Scientist: Which surface does the binder cover? The target is a Streptococcus YopX family protein, and the binder is a two-helix miniprotein.
Target: MIPKFRVWDESRKIMGEVGKIDYVNRVVYSICNTHNDVCIPFDDSLLMQSTEFKDNCGEDIYVGDIVMLRYNGGEFEYYTVVSSDRDGYRLHNGKHGFLDLDCFSEDCIVRGNVYQDIRLLLESVEE
Starting binder: QSSSERRKRIRFLTSHIKALQNKYDELQRRKAAGEKGAAGIARRIRRAARIMAEDRRELKELASQ

Backbone model:
């Protein structure tokens, strides 16, 4: 399996898809829709690894995404997608702990990510 | 861990087992119906069962304190 990433350019505040990772020059190249790859120094690069799971709408789920899902028939609540060496991909919410992403991925709706949309974690979830 | 944190963990495990049981039952119905993605359905059934077993074991340990 070949890992797939997005990159958050912390300096420029731009999200992009990763085209290349250059360990020698310590830069990440993101694919630009209108131009050739944009070069982002490692120090400004925050990578989001694809989990290879898709949400309810068929959207790819990445580590660092903010998703919403209904827990035990309740209201929709926001969770962050996290990774653990031991436990794989999980959905984290301070009220409910860590849910297994694999089991619940198709019940998720991707709403944003922790770099662009942190405000979602501070707001009430509506149905 | 504190008494408050232990109670919170018990509440979570109880709810999580319920959520996983509901997902397990849904997946079994989809498998019986012959829905597309049979390998993914079968894999998730096994994973839900395993996680529920782990959760039940932890719940039993916490309840014995």
């Amino acid at each position: 399996m070949i890992p797939k990433f997005r990159v958050w350019d912390e300096s420029r505040k731009i999200m992009g898809e990763v085209g290349k990772i250059d360990y020698v020059n310590r830069v990440v190249y993101s694919i630009c829709n209108t131009h050739n790859d944009v070069c982002i120094p490692f120090d400004d690069s925050l990578l989001m690894q694809s989990t290879e799971f898709k949400d309810n709408c068929g959207e790819d789920i990445y580590v660092g995404d903010i998703v919403m899902l209904r827990y035990n028939g309740g209201e929709f609540e926001y969770y962050t997608v996290v990774s653990s060496d031991r436990d794989g991909y999980r959905l984290h919410n301070g009220k409910h702990g860590f849910l297994d992403l694999d089991c619940f991925s198709e019940d998720c709706i991707v709403r944003g990510n922790v770099y662009q949309d942190i405000r979602l974690l501070l707001e009430s979830v509506e149905e | 861990q504190s008494s408050s944190e232990r109670r919170k963990r018990i509440r979570f495990l109880t709810s999580h087992i319920k959520a996983l049981q509901n997902k397990y039952d849904e997946l079994q119905r989809r498998k019986a119906a012959g829905e597309k993605g049979a390998a993914g359905i079968a894999r998730r059934i096994r994973r839900a069962a395993r996680i529920m077993a782990e959760d039940r074991r932890e719940l039993k340990e916490l309840a014995s304190q």

Colleague: Mostly loops. Binder helix 1 lies along target Y71, N72, H96, L99 and F104, while helix 2 faces the acidic D100 and D102. Target E106 and D107 sit on an adjoining helix. Every structure and binding outcome here comes from computation rather than experiment.

Scientist: What does F12→W + R43→E + R44→L do to the binder?

Colleague: It is predicted to bind far worse, with no reliable bound arrangement. Binder F12 originally rests on target H96 and L99. Both helix 2 arginines form salt bridges with target D102, and R44 also hydrogen-bonds to S105. Leucine can do neither and glutamate may repel D102, though the three effects cannot be separated.

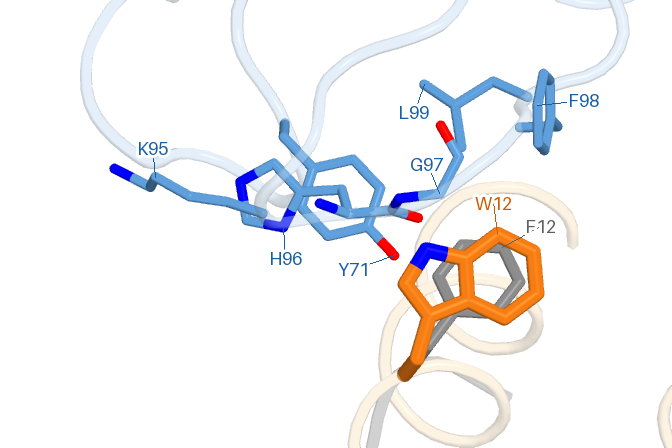
F12→W overlaid on the parent pose near target Y71, H96 and L99, with old side chains gray, new ones orange and target residues blue. The close-ups each come from a single predicted structure, whose polar contacts are dashed; a bond that most other predictions lack is treated as absent in the text.

Scientist: And S3→A, at the start of helix 1?

Colleague: It is predicted to be tolerated, with essentially no change. Neither residue keeps contact with the target. Binder F12 picks up packing against target F98, but the parent sequence stays as it is.

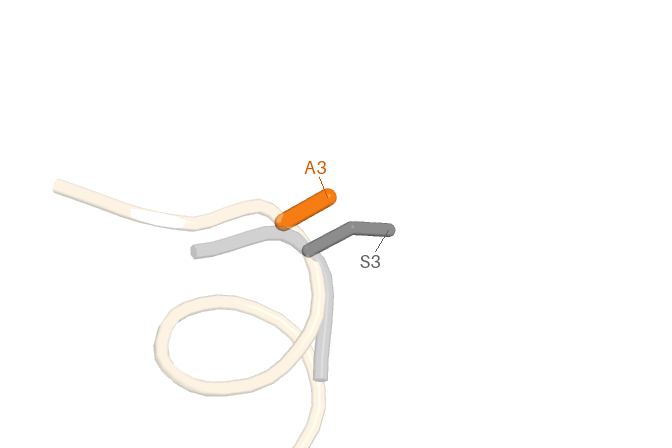
S3→A, with no target residue close enough to show.

Scientist: How about N22→I + E26→F, further along that helix?

Colleague: The pair is predicted to be very damaging, leaving the binder's placement uncertain. Binder N22 grazes target N72, and E26 sits near the like-charged E106. Any relief of that repulsion may be outweighed by putting two hydrophobic groups against polar surface.

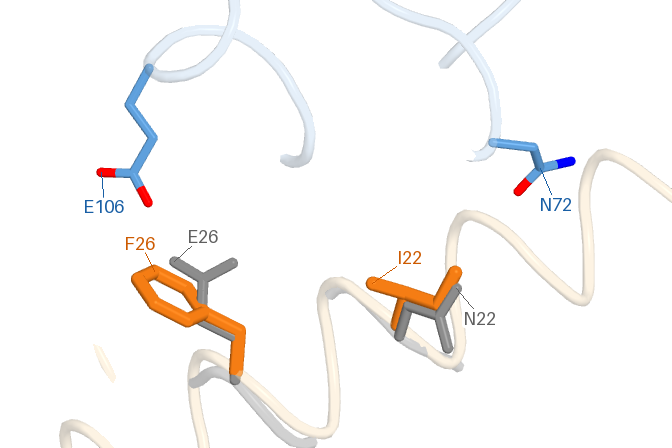
N22→I + E26→F overlaid on the parent pose beside target N72 and E106.

Scientist: What happens with H16→V?

Colleague: This alone is predicted to weaken binding sharply, and no dependable complex emerges. Binder H16 packs against target L99 and makes a backbone hydrogen bond with Y71. Short, branched valine probably fills that space poorly, and it also favors helices only weakly.

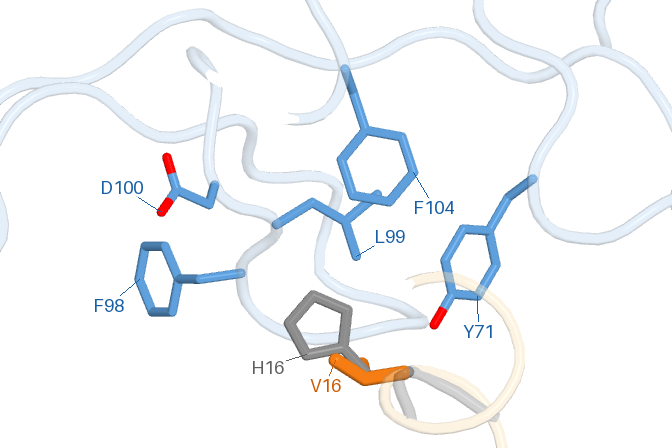
H16→V among target Y71, L99 and F104.

Scientist: Take F12→W + H16→T + A49→S.

Colleague: That variant is predicted to bind much worse, without a trustworthy pose. Binder F12 and H16 share target L99, whereas A49 on helix 2 has no lasting contact. Threonine is shaped like valine, which makes position 16 a plausible culprit.

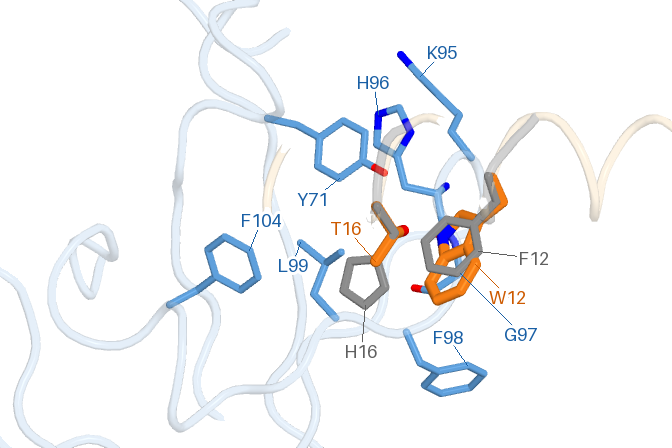
F12→W + H16→T overlaid on the parent pose near target Y71, H96 and L99.

Scientist: What about F12→Y + R43→H + R47→E?

Colleague: The combination is predicted to be severely damaging, and docking becomes uncertain. Binder R47 normally lies across target D100, D102 and C103, pairing with both aspartates. Reversing its charge while replacing R43 with mostly neutral histidine likely undermines that attraction. Tyrosine's own effect remains unknown.

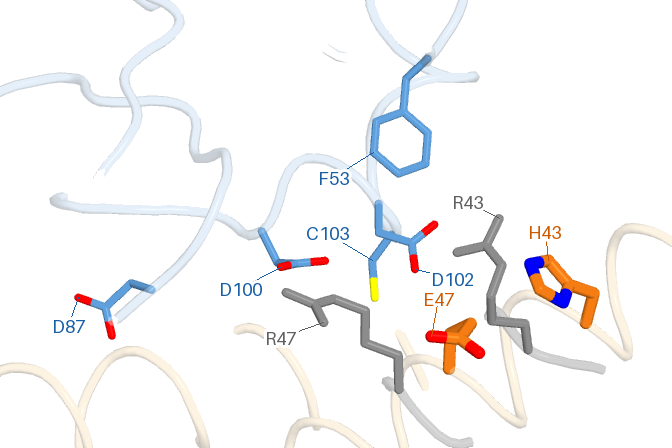
R43→H + R47→E facing target D100, D102 and C103.

Scientist: How does F12→W + A38→L fare?

Colleague: It is predicted to strengthen binding and becomes the parent sequence. Binder W12 retains target H96 and L99 and extends to Y71 and G97. L38, on helix 2, only brushes target E106, while binder R47 loses its salt bridge to D102. The broader ring seems the likelier contributor, though it is not isolated. Tryptophan's earlier poor showings probably reflect the accompanying substitutions.

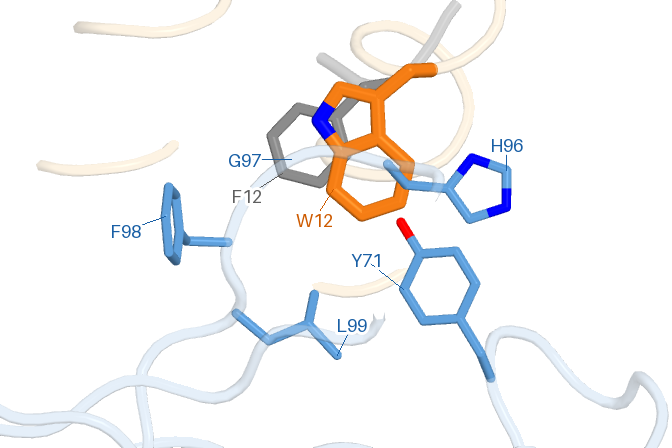
F12→W against target Y71, H96, G97 and L99.

Scientist: From there, what does L20→R do?

Colleague: It is predicted to be highly damaging, with no clear binding position. Binder L20, in helix 1, packs against target F104. Burying a charge beside that ring is presumably costly, even with acidic residues nearby.

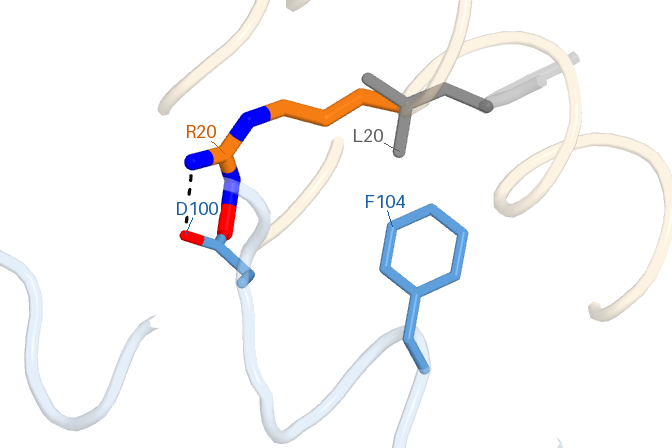
L20→R near target D100 and F104.

Scientist: And H16→E + L20→E?

Colleague: These are predicted to weaken binding greatly, again leaving the complex unresolved. The parent's H16 has a backbone hydrogen bond with target Y71, and its L20 covers F104. Glutamates would struggle to stay hydrated on this hydrophobic patch, and the surrounding acids may repel them.

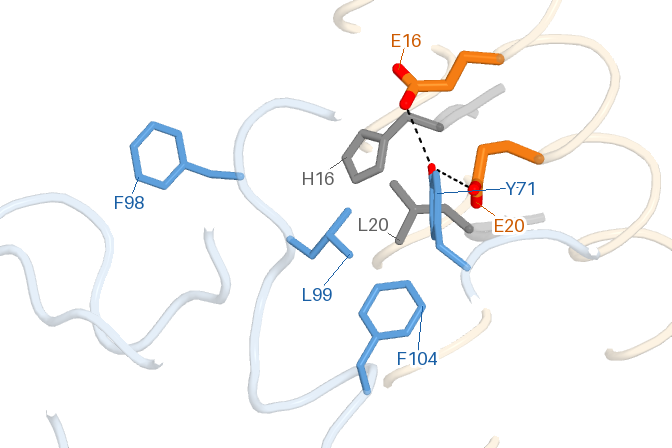
H16→E + L20→E near target Y71, L99 and F104.

Scientist: What does S3→A do in the current parent sequence?

Colleague: Here it is predicted to be advantageous, and it carries forward. Position 3 still stays off the target, although binder R44 gains packing on target D102. Alanine may help the helix, but the contacts do not explain why the same substitution was neutral before.

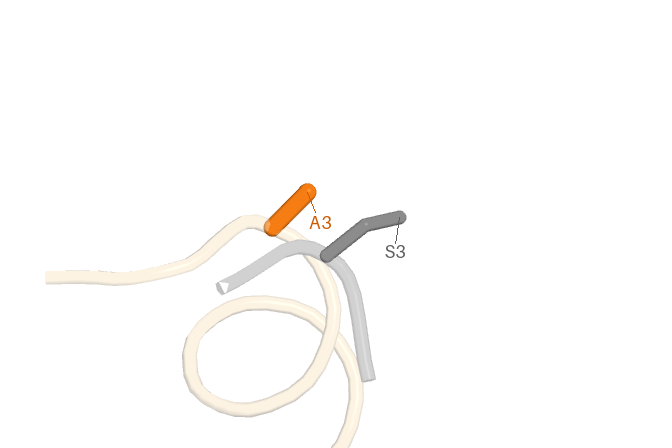
S3→A, with no target residue within drawing range.

Scientist: Consider S15→Q + Q21→R + Y24→R, all on helix 1.

Colleague: This design is predicted to bind worse. Binder S15 packs on target Y71 and hydrogen-bonds with both Y71 and N72. Glutamine keeps only a backbone bond with N72, suggesting it is too long for the site. Positions 21 and 24 make no stable contact before or after.

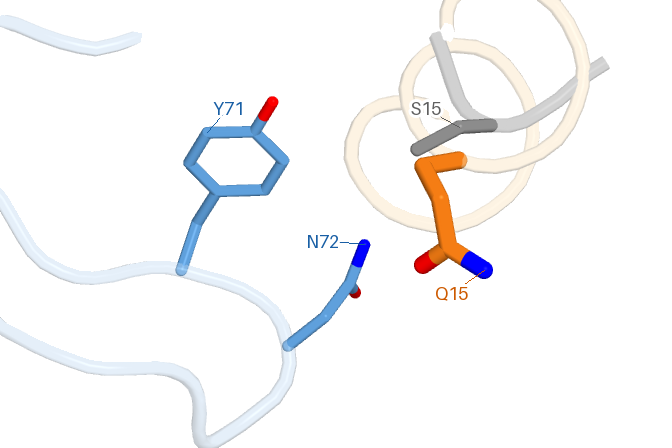
S15→Q beside target Y71 and N72.

Scientist: What about Q1→M + S15→Q?

Colleague: That too is predicted to weaken binding. The binder's terminal residue stays clear of the target, and Q15 merely skims target Y71 and N72. Binder R47 regains its salt bridge to target D102 but gives up a hydrogen bond to the D87 backbone.

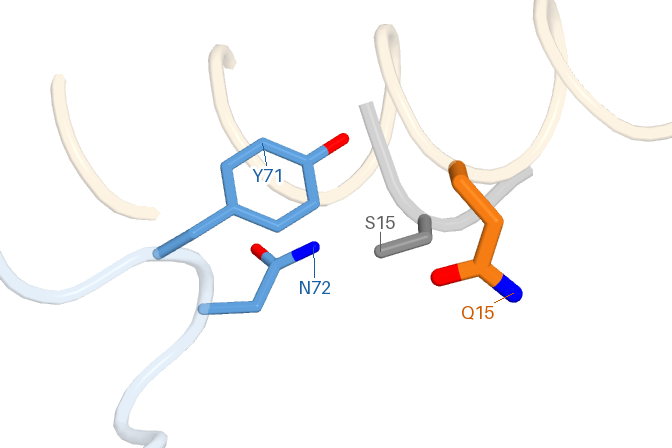
S15→Q near target Y71 and N72.

Scientist: And S15→Q + K60→A?

Colleague: The step is predicted to be damaging. Binder Q15 retains just the backbone bond with target N72, and R44 stops packing on target D102. Position 60, on helix 2, is outside the interface. Similar losses with different partners point toward glutamine, which apparently cannot reproduce serine's close fit.

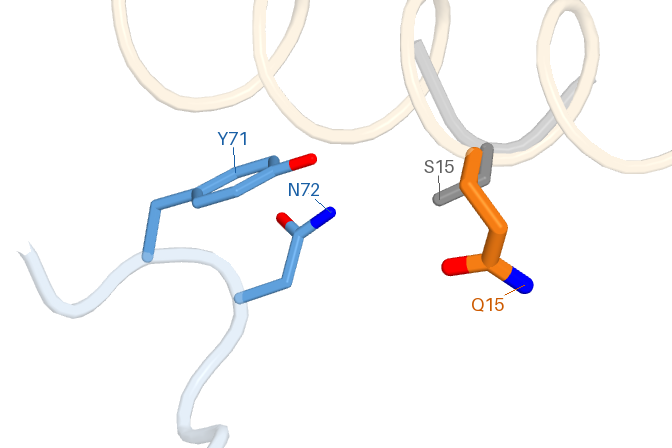
S15→Q alongside target Y71 and N72.

Scientist: How does H16→I + R44→H + R47→T come out?

Colleague: It is predicted to bind far worse, with no convincing pose. Binder R44 pairs with target D102 and E106, and R47 with D100. Their replacements lack the reach and dependable charge, while isoleucine puts another branched residue at 16. Either helix could be responsible.

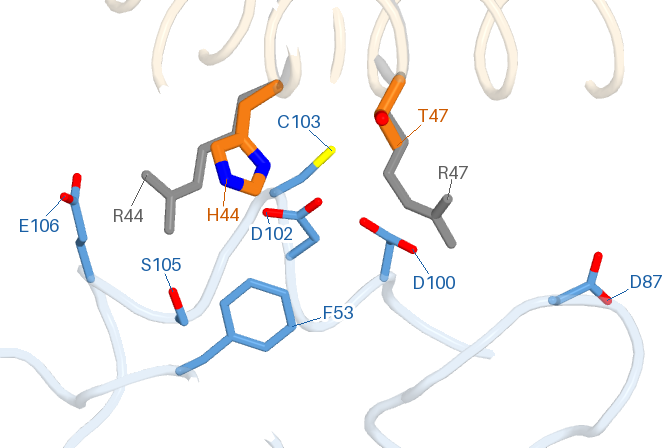
R44→H + R47→T overlaid on the parent pose near target D100, D102 and E106.

Scientist: What of R9→Y + H16→Y + A49→S?

Colleague: The set is predicted to be advantageous and joins the parent sequence. Binder Y16 packs on target L99 and F104 and hydrogen-bonds to the D100 backbone, replacing histidine's backbone link with Y71. A ring with a polar tip seems well suited there. Binder Y9 rests on target H96, where arginine only grazed G97, and S49 makes no firm contact.

Elsewhere, binder W12 takes over from S15 in hydrogen-bonding to target Y71, A19 meets target F104, and N22 bonds to target N72. No single substitution can take the credit.

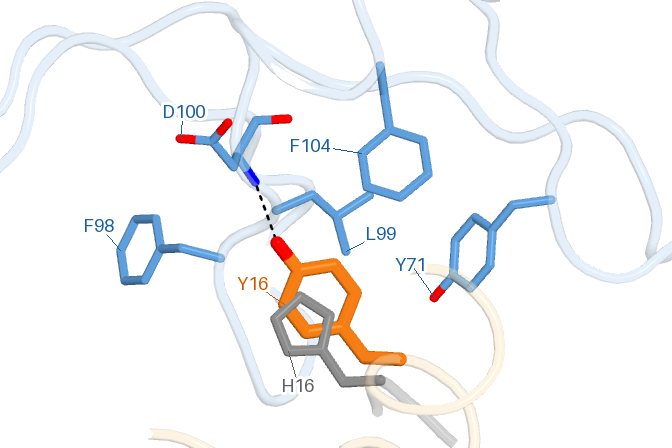
H16→Y among target L99, D100 and F104.

Scientist: Then A42→E, on helix 2?

Colleague: This variant is predicted to bind better, so it becomes the parent sequence. Neither side chain engages the target, though binder R44 adds packing against target E106. Glutamate might steady this arginine-rich helix, but the contacts offer no direct explanation.

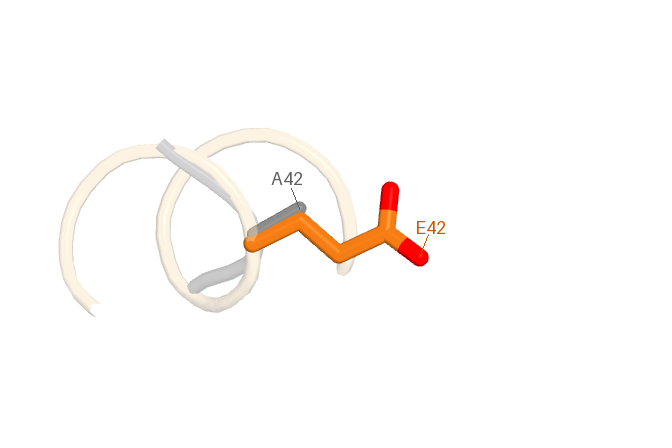
A42→E, with no target residue near enough to appear.

Scientist: What follows from Y16→H + I51→T?

Colleague: Together they are predicted to weaken binding drastically, and the pose becomes unreliable. Tyrosine's contacts with target L99, D100 and F104 are at stake, as is the packing of binder I51, in helix 2, on D100. Earlier parents dock with histidine, so shrinking I51 may contribute substantially.

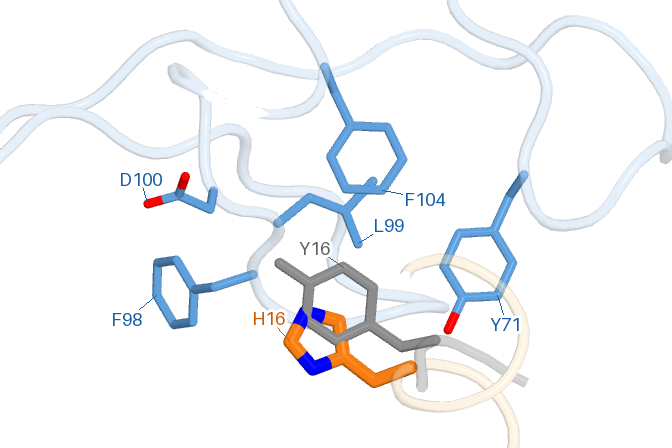
Y16→H near target L99, D100 and F104.

Scientist: And N22→D?

Colleague: It is predicted to be strongly damaging. Binder N22 hydrogen-bonds to target N72, whereas aspartate hardly reaches it. The shape is similar, but aspartate lacks the amide's hydrogen-bond donor and brings negative charge toward an acidic target. Both may matter.

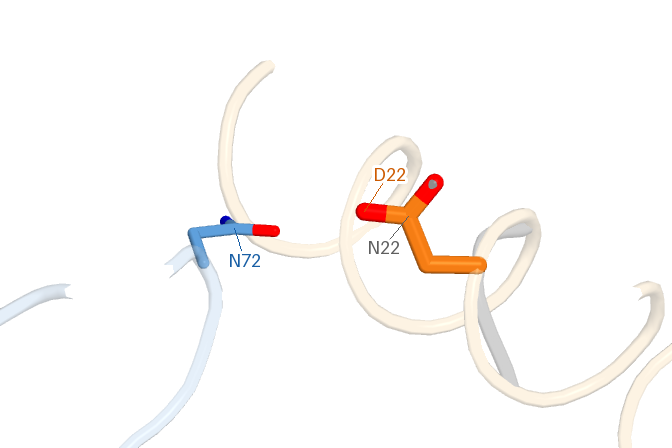
N22→D beside target N72.

Scientist: What about K23→M + R47→E + A48→P?

Colleague: That design is predicted to bind much worse, with no settled placement. Binder K23 packs on target F104 and pairs with D107, a salt bridge methionine cannot make. Glutamate at 47 would face target D100 and D102. Proline, replacing an alanine that skims target C103, may kink helix 2. Any of these could suffice.

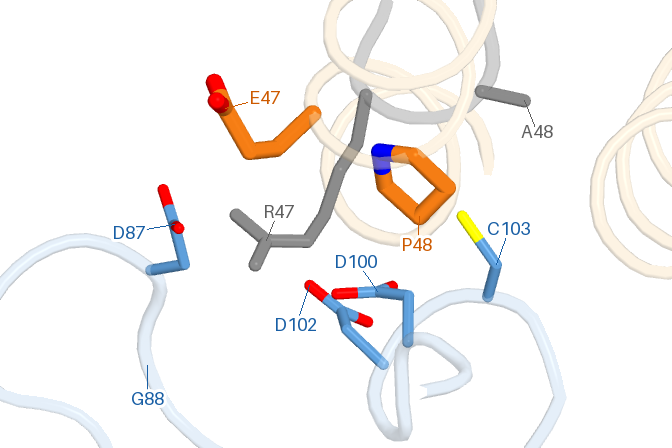
R47→E + A48→P overlaid on the parent pose near target D100, D102 and C103.

Scientist: Which design is best overall?

Colleague: The one carrying S3→A + R9→Y + F12→W + H16→Y + A38→L + A42→E + A49→S. It is predicted to bind far better than the start, with a confidently modelled interface.
Final binder: QSASERRKYIRWLTSYIKALQNKYDELQRRKAAGEKGLAGIERRIRRASRIMAEDRRELKELASQ

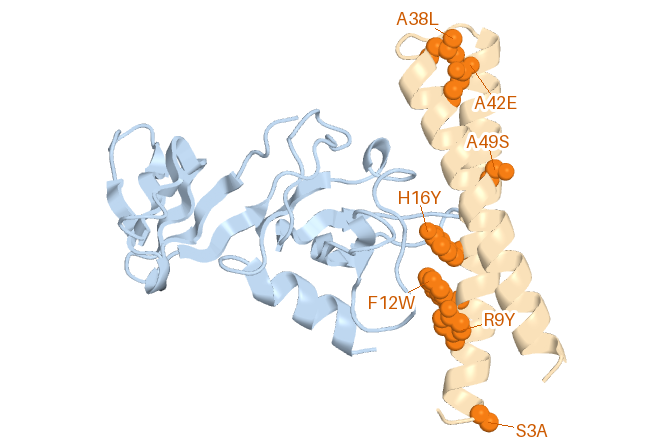
The final complex, with the target pale blue, the binder pale orange and side chains differing from the start as orange spheres.

Scientist: So what does this target want from a binder?

Colleague: On helix 1, the predictions favor broad aromatics: tryptophan at 12 over target H96 through L99, and tyrosine at 16 against L99 and F104. They favor small residues at 15 and 19 near target Y71 and N72, leucine at 20 on F104, and a neutral amide at 22 for N72.

Around that center, the favored design supplies positive charge. Binder K23 pairs with target D107, R30 with E106, and R43, R44 and R47 with the D100, D102 and E106 cluster, while I51 packs on D100. Evidence for individual charges is indirect, since those tested change alongside other residues.

The predictions argue against valine and probably similar branched residues at 16, charge at 20, glutamine at 15, aspartate at 22, and replacing the helix 2 arginines that face the target's acids.